User: How can a nanobody grip a surface where hydrophobic side chains lie among acids, bases and amides that are costly to pull out of water? My target is a ribosomal protein eL8/eL30/eS12/Gadd45 domain-containing protein.

Target: MITTKQRLLQLLGLAQRASKIVSGEPQVLTAIRTQSAKLVFVGSDSGQATAKKIRDKCHYYQIDITEALSKQELSMALGRKRTVIAVVDQGFAKKMAQLVNQMQTG

Starting nanobody: EVQLVESGGGVVQPGRSLRLSCAASGFTISGYKMHWVRQAPGKGLEWIGNIYSDGQILYNPSLKSLVTISRDDSTNTLYLQMNSLRAEDTAIYYCARLKGLERGRGYWGKGTLVTVSS

A model of the two together, with the target as the first chain:
């Protein structure tokens, strides 16, 4: 049975292949400030300083952020080592947010 | 002081409809993404949906046919319309102003109990 998390990982892979993922802290921070970021993932096992920095910027600019996936899960989904990424497409972002919200309820 | 107060819960028969209200104070509701979440007895939280500040609505697909979210900016109130209620819809229903997708970093109401029973 495919879990909601597995569906989220698949959708991240699709977004990566569609060139709708921005990776790396400087690039993600820029995407947040310019409103091109529609959803930000920070690995759940990221350092507290890094997570706080990204979270505070997301909250300020009203960009959705989630720590629903570990760094390993993000890296597996995207095919490269990733700690922080931004989804820069509203369609992908809303579908991913839907999945994340389903995961957190249960 | 940010406050959210849910109301409209009660005992209803299966197949009936119910509208829940969430009165917001201490902030302008249209400036924030607002959520409805429920918790059935002995279960975890189940996300129902959200309304974005621009009025777009996102639903949990498993509940989409049963619920409608709306917002009245003039009364600073969020609504949840539930139709064709079933026993499994028995739950405490919460409204919340969350920071992003983070359950622990937001403001929650105390909830309103809906019991669906014949």
């Amino acid at each position: 049975m495919i879990t909601t998390k597995q569906r989220l990982l698949q959708l991240l892979g699709l977004a990566q292949r569609a060139s709708k993922i921005v990776s790396g802290e400087p690039q993600v921070l820029t995407a947040i400030r310019t409103q091109s970021a529609k959803l930000v993932f920070v690995g759940s096992d990221s350092g507290q300083a890094t997570a706080k920095k990204i979270r505070d910027k997301c909250h300020y600019y009203q960009i959705d952020i989630t720590e629903a996936l570990s760094k390993q899960e993000l890296s597996m989904a995207l095919g490269r080592k990733r700690t922080v990424i931004a989804v820069v497409d509203q369609g992908f972002a809303k579908k991913m947010a839907q999945l994340v919200n389903q995961m957190q309820t249960g | 002081e940010v406050q959210l107060v849910e109301s409209g819960g009660g005992v209803v028969q299966p197949g009936r409809s119910l509208r829940l209200s969430c009165a917001a104070s201490g902030f302008t509701i249209s400036g924030y993404k607002m959520h409805w979440v429920r918790q059935a007895p002995g279960k975890g939280l189940e996300w129902i949906g959200n309304i974005y500040s621009d009025g777009q609505i996102l639903y949990n697909p498993s509940l989409k046919s049963l619920v409608t979210i709306s917002r009245d900016d003039s009364t600073n109130t969020l609504y949840l319309q539930m139709n064709s209620l079933r026993a499994e819809d028995t739950a405490i229903y919460y409204c919340a102003r969350l920071k992003g997708l983070e359950r622990g970093r937001g403001y929650w109401g105390k909830g309103t109990l809906v019991t669906v029973s014949s």

Reply: It has to cover nonpolar surface while finding partners for the polar groups it buries. Every structure and outcome here is computed, so treat them as plausible estimates that no measurement has tested. Swaps always refer to the binder, and numbering runs sequentially along each chain. Each candidate is built on and compared with the incumbent, the best design so far.

User: What does Gln56Glu + Arg103His do?

Reply: It scores about level with the start, which remains the incumbent. In CDR2, Glu56 turns a hydrogen bond to target Lys94 into a salt bridge. In CDR3, His103 contacts target Asn101 and Gln104, much as arginine does.

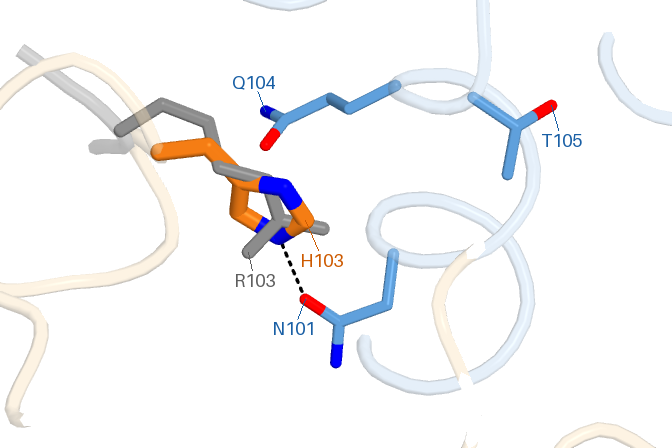
Arg103His near target Asn101 and Gln104, with the old side chain gray, the new one orange and target residues blue. These views use one predicted model apiece and draw its polar contacts as dashes; the description keeps to bonds found in a majority of the models.

User: And Gln56Asp + Leu58Ile?

Reply: The calculation strongly favors it, and it becomes the incumbent. Binder Asp56 and the unchanged Asp54 both gain salt bridges to target Lys94, while Ile58 takes over leucine's packing against target Gln98. Two acids around one lysine may explain the gain, though neither swap is tested alone.

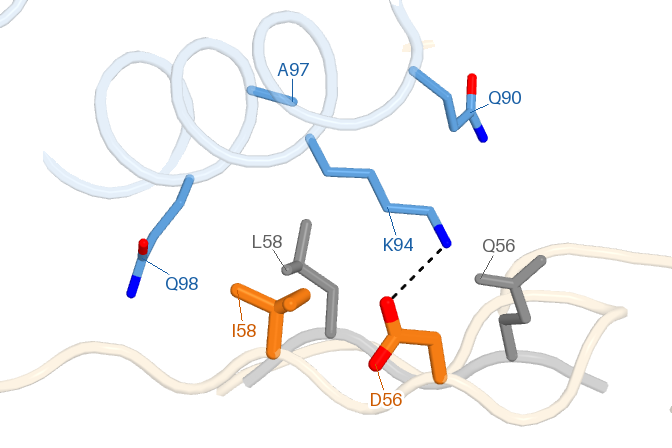
Gln56Asp + Leu58Ile beside target Lys94 and Gln98.

User: How about Tyr52Trp + Glu102Ser + Arg103Phe?

Reply: This scores above the incumbent and is carried forward. Binder Trp52 reaches target Ala97 as well as Lys94, and Phe103 lies against target Gln104. Ser102 gives up a salt bridge to target Arg55 but also removes a negative charge near target Glu67.

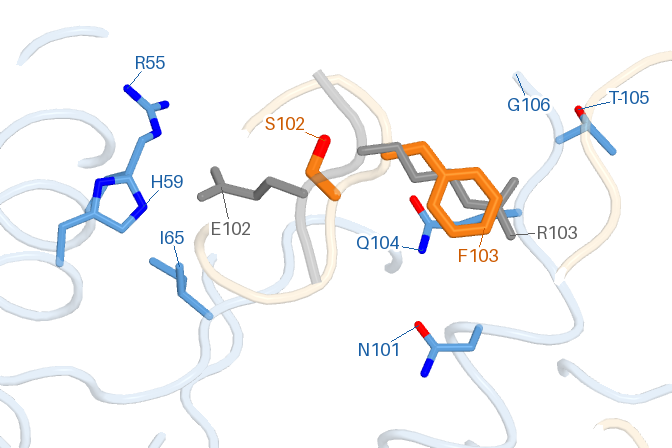
Glu102Ser + Arg103Phe with target Arg55, Asn101 and Gln104.

User: What of Trp52Gln + Leu101His + Phe103Asp?

Reply: It scores far below the incumbent, with no reliable placement on the target. In the incumbent, CDR3's Leu101 nestles among target Leu39, Asp64, Thr66, Ala97 and Val100. Making three packing side chains more polar at once probably sacrifices too much hydrophobic contact.

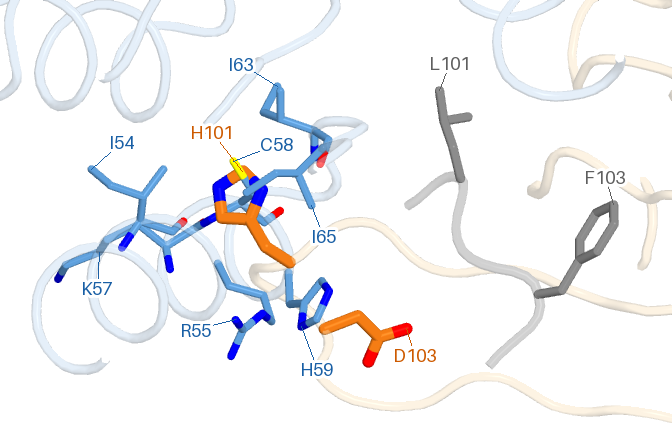
Leu101His + Phe103Asp laid onto the earlier design's pose, with target Arg55, His59 and Ile65.

User: And Tyr59His + Leu101Tyr?

Reply: The pair is predicted to destabilize the complex greatly, and the binder's position becomes uncertain. Binder Tyr59 has a backbone hydrogen bond to target Gln98, which another residue could in principle keep. I therefore suspect that tyrosine fits leucine's niche poorly.

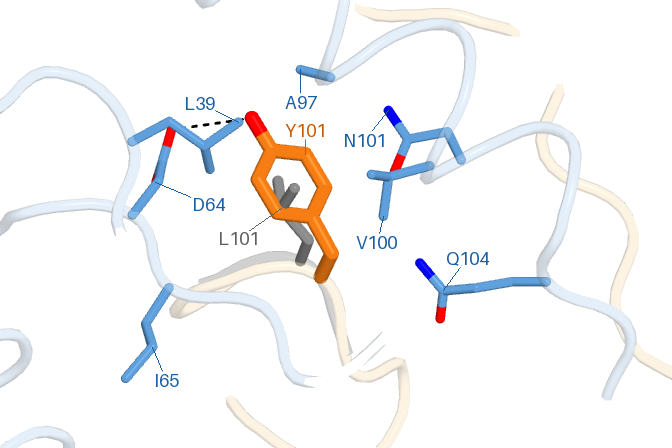
Leu101Tyr among target Leu39, Ala97 and Val100.

User: How does Lys99Tyr + Leu101His fare?

Reply: The calculation disfavors it. Binder Tyr99 extends from target His59 to Arg55 and Ile65. His101 hydrogen-bonds to target Asp64 and Asn101 but loses target Leu39, Thr66 and Val100, suggesting that new polar bonds do not repay lost hydrophobic packing.

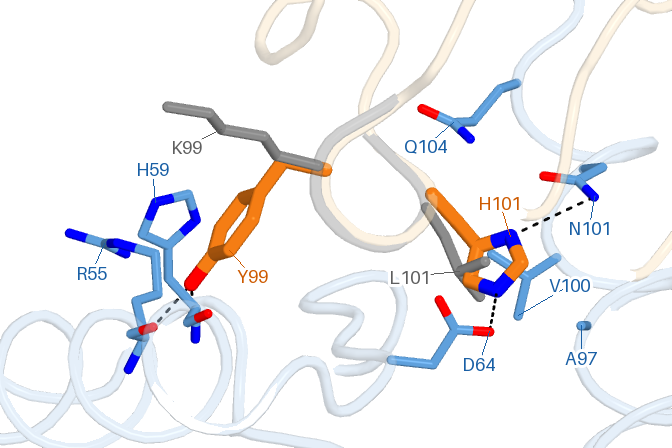
Lys99Tyr + Leu101His with target His59, Asp64 and Asn101.

User: What about Tyr59Lys + Leu101Tyr + Ser102Thr?

Reply: This candidate scores far below the incumbent and has no dependable docked structure. Binder Ser102 only grazes target Gln104, so replacing the well-packed Leu101 seems a likelier cause than replacing the serine.

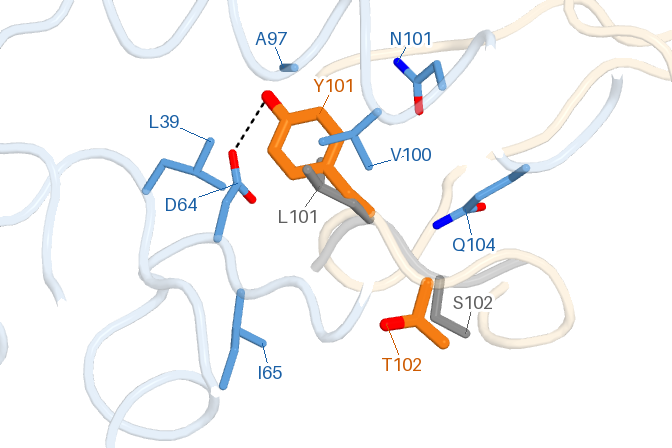
Leu101Tyr + Ser102Thr near target Leu39, Val100 and Gln104.

User: And Asp54Leu + Gly100Ser?

Reply: It is heavily disfavored, with no trustworthy pose. Leucine cannot keep binder Asp54's salt bridge to target Lys94. Gly100, which brushes target Asp64 and Ile65, may also allow a CDR3 shape that serine resists.

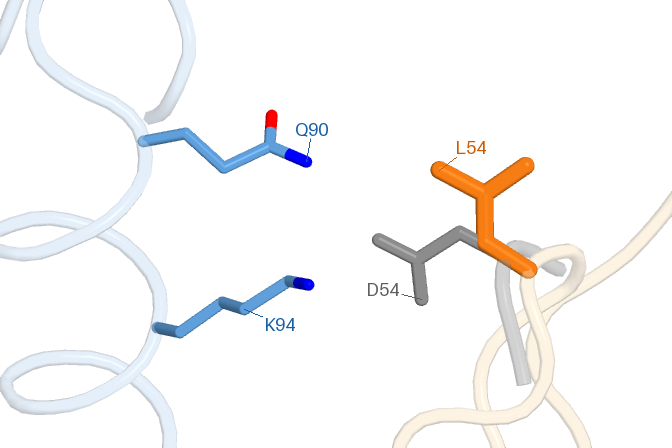
Asp54Leu laid onto the earlier design's pose, with target Gln90 and Lys94.

User: What happens with Leu101Tyr + Ser102Leu?

Reply: A large destabilization is predicted. Binder Tyr101 rests only on target Ile65, losing leucine's niche and its backbone hydrogen bonds to target Ile65 and Gln104. Leu102 picks up target Asn101, apparently too little to compensate.

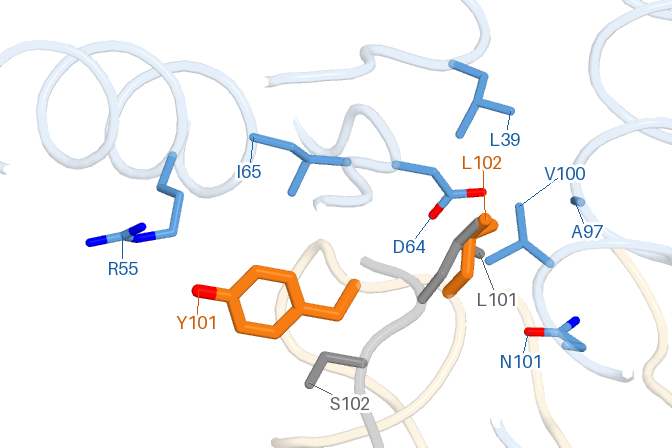
Leu101Tyr + Ser102Leu with target Leu39, Ile65 and Asn101.

User: And Asp56Glu + Ile58Phe + Gly106Asp?

Reply: It scores below the incumbent. Binder Glu56 keeps the salt bridge to target Lys94, Phe58 touches that lysine as well as target Gln98, and binder position 106 has no lasting contact either way. The contacts do not explain the drop.

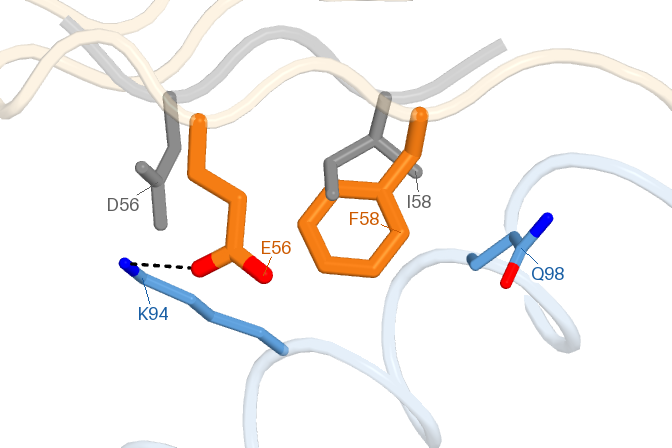
Asp56Glu + Ile58Phe beside target Lys94 and Gln98.

User: How about Gly31Ser + Trp52Tyr + Arg105Ser?

Reply: These swaps are predicted to stabilize the complex, and all are kept. Binder Ser31, in CDR1, makes no stable contact, Tyr52 keeps target Lys94 but loses Ala97, and binder Asp54 gains a hydrogen bond to target Gln90. Ser105 gives up packing on target Arg55 and His59, but removing a positive charge beside that arginine may relieve repulsion.

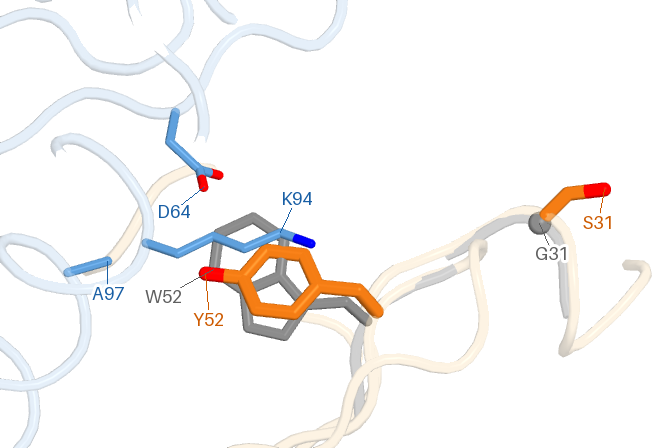
Gly31Ser + Trp52Tyr with target Asp64, Lys94 and Ala97.

User: What does Ile58Tyr + Gly106Asp give?

Reply: It is disfavored by the calculation. Binder Tyr58 adds packing on target Lys94, and Asp106 finds no lasting partner. Elsewhere, binder Trp47 loses target Gln102 and binder Asp54 loses target Gln90, perhaps reflecting a small shift in fit.

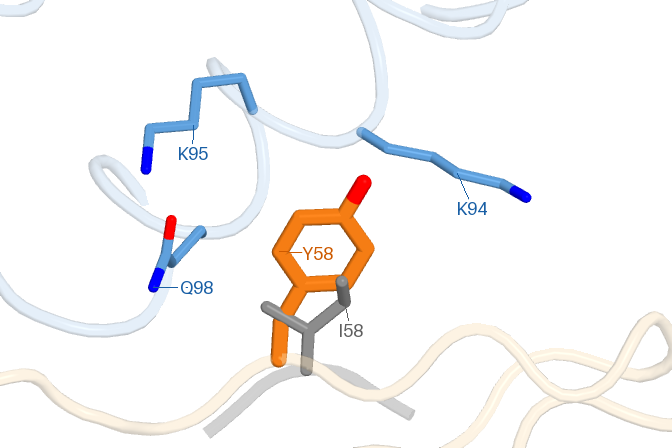
Ile58Tyr near target Lys94, Lys95 and Gln98.

User: What of Lys99Asn + Leu101Phe + Phe103Tyr?

Reply: The trio is predicted to destabilize the complex. Binder Phe101 occupies leucine's niche but loses the backbone hydrogen bonds to target Ile65 and Gln104, as though the larger ring displaces the loop. Asn99 only skims target His59, where lysine packs, while Tyr103 trades a backbone hydrogen bond to target Gln104 for a bond to target Asn101. Any of these could contribute, but hydrophobicity alone may not suffice at binder position 101.

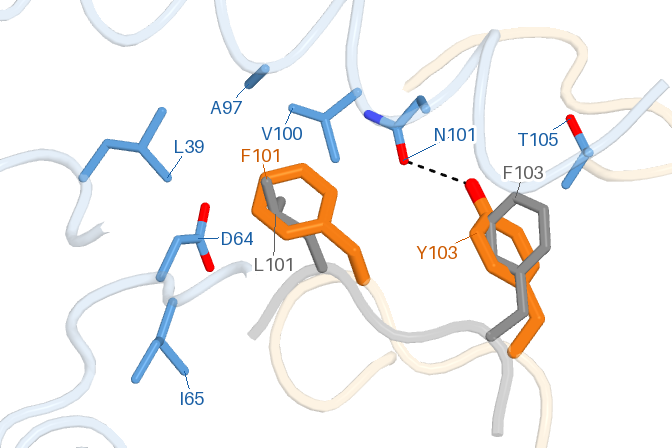
Leu101Phe + Phe103Tyr with target Leu39, Ile65, Val100 and Asn101.

User: And Ile58Tyr + Lys99His + Gly104Arg?

Reply: It roughly ties with the incumbent, which stays. Binder Tyr58 again spans target Lys94 and Gln98, His99 keeps lysine's contact with target His59, and Arg104 finds no steady partner. A ring at binder position 58 can thus be tolerated, which casts suspicion on Gly106Asp in the earlier candidates.

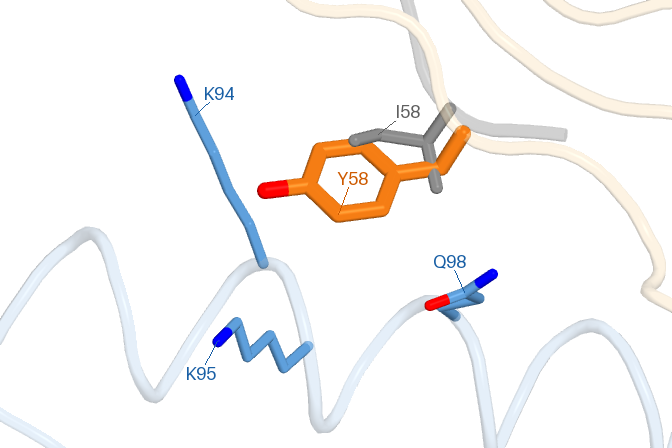
Ile58Tyr beside target Lys94, Lys95 and Gln98.

User: What about Ser102Glu + Ser105Asp?

Reply: The calculation favors this pair, making it the new incumbent. Where serine only grazes target Gln104, binder Glu102 lies against target Thr66 and hydrogen-bonds to it and to the backbone of target Glu67. Asp105 lightly touches target His59, and elsewhere binder Tyr32 and Glu46 gain packing with target Gln62 and Thr105, respectively. Glutamate is also the starting residue at 102, but it has different partners now, so its value may depend on the surrounding loop.

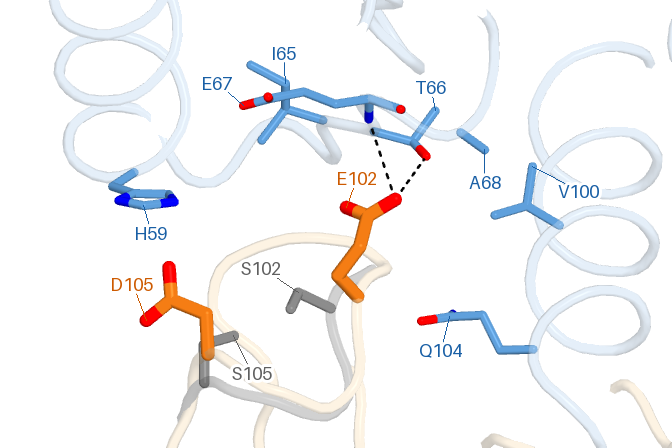
Ser102Glu + Ser105Asp with target His59, Thr66 and Glu67.

User: How does Ile29Phe + Ser31Asp + Lys99Phe fare?

Reply: It scores below the incumbent. In CDR1, neither Phe29 nor Asp31 holds a contact, and serine's faint touch on target Gln62 disappears. Phe99 rests on target His59 as lysine does. Binder Asp54 loses its hydrogen bond to target Gln90, but binder Tyr32 and Asp105 gain others, so the contacts offer no clear explanation.

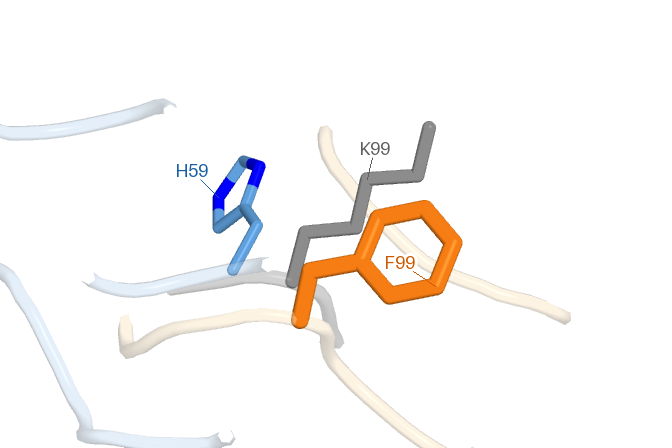
Lys99Phe beside target His59.

User: And Tyr52Leu + Tyr59Trp + Leu101Lys?

Reply: This is strongly disfavored, and the binder cannot be placed with confidence. Lys101 would bring a charge into the niche lined by target Leu39, Ala97 and Val100, which is probably costly even with target Asp64 nearby. Removing the Tyr52 ring from target Lys94, or enlarging binder residue 59, may add to the loss.

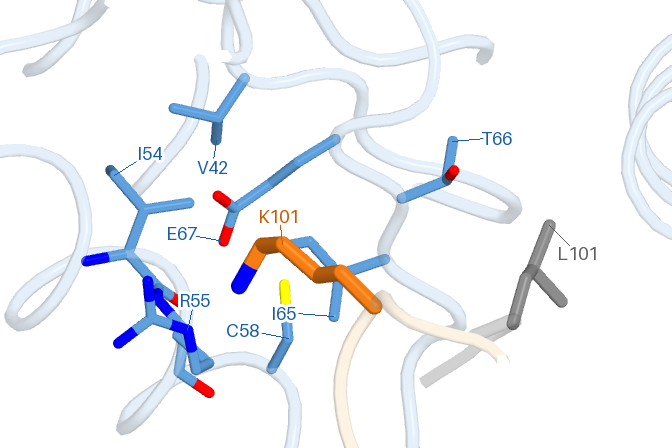
Leu101Lys laid onto the earlier design's pose, with target Ile65, Thr66 and Glu67.

User: What happens with Ser31Thr + Asp56Gly + Glu102Ile?

Reply: It falls far below the incumbent, leaving the bound arrangement in doubt. Glycine cannot supply binder Asp56's salt bridge to target Lys94, and isoleucine's side chain cannot make Glu102's hydrogen bonds to target Thr66 and Glu67. Losing polar anchors in two loops plausibly matters more than the modest change in CDR1.

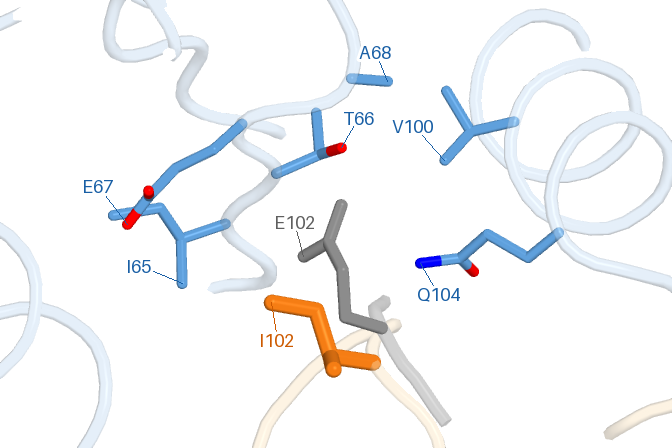
Glu102Ile near target Thr66, Glu67 and Gln104.

User: How about Ile58Tyr + Lys99Tyr + Glu102Gly?

Reply: These swaps are predicted to destabilize the complex sharply. Binder Tyr58 and Tyr99 keep their predecessors' partners, target Gln98 and His59, but Gly102 loses target Thr66 and Glu67 and only brushes target Gln104. Binder Tyr32, Glu46 and Trp47 also lose packing. The missing glutamate and a floppier loop are reasonable suspects, though the tyrosines cannot be cleared.

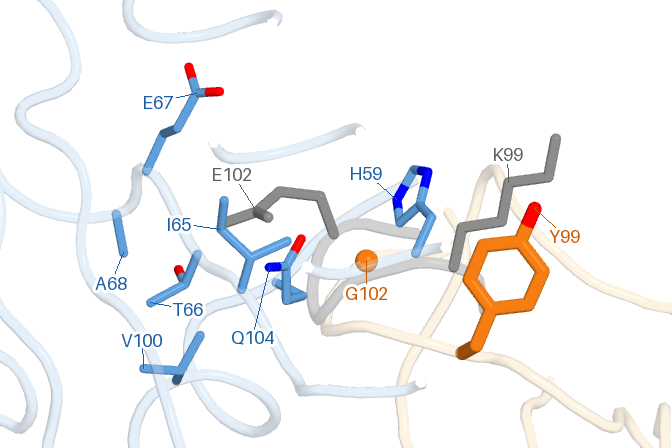
Lys99Tyr + Glu102Gly with target His59, Thr66 and Glu67.

User: Which design comes out best overall, and what does this target want from a binder?

Reply: The best is the incumbent formed by Ser102Glu + Ser105Asp, which scores far above the start. Its net changes are Gly31Ser + Gln56Asp + Leu58Ile + Arg103Phe + Arg105Asp.

Final nanobody: EVQLVESGGGVVQPGRSLRLSCAASGFTISSYKMHWVRQAPGKGLEWIGNIYSDGDIIYNPSLKSLVTISRDDSTNTLYLQMNSLRAEDTAIYYCARLKGLEFGDGYWGKGTLVTVSS

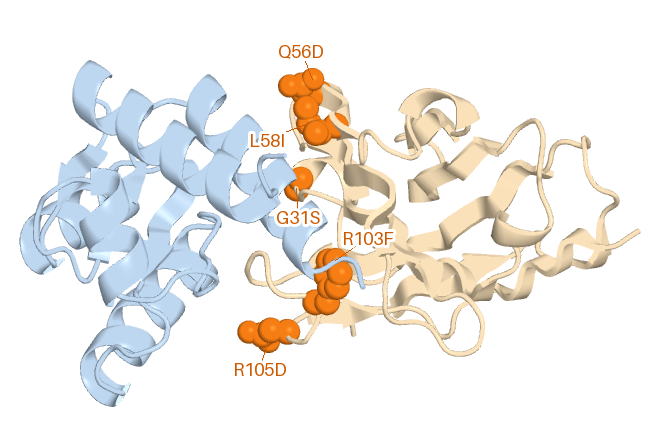
The whole final complex, with the target pale blue, the binder pale orange and side chains that differ from the start as orange spheres.

The predictions favor leucine at binder position 101, seated among target Leu39, Ala97 and Val100 with its backbone paired to target Ile65. They also favor acids at binder positions 54 and 56 around target Lys94, supported by a ring at 52 and by Ile58 against target Gln98. In the best design's CDR3, Glu102 hydrogen-bonds to target Thr66 and the Glu67 backbone, Phe103 covers target Gln104, and position 105 no longer sets a positive charge beside target Arg55. Binder Lys33 pairs with target Asp64, and framework Trp47 lies along the target helix bearing Gln98, though neither is varied.

The calculation disfavors every candidate that puts an aromatic, polar or charged residue at binder position 101, removes either CDR2 acid, or includes Gly106Asp. Because swaps always come in groups, these preferences are inferences, and the one for Leu101 has the most support.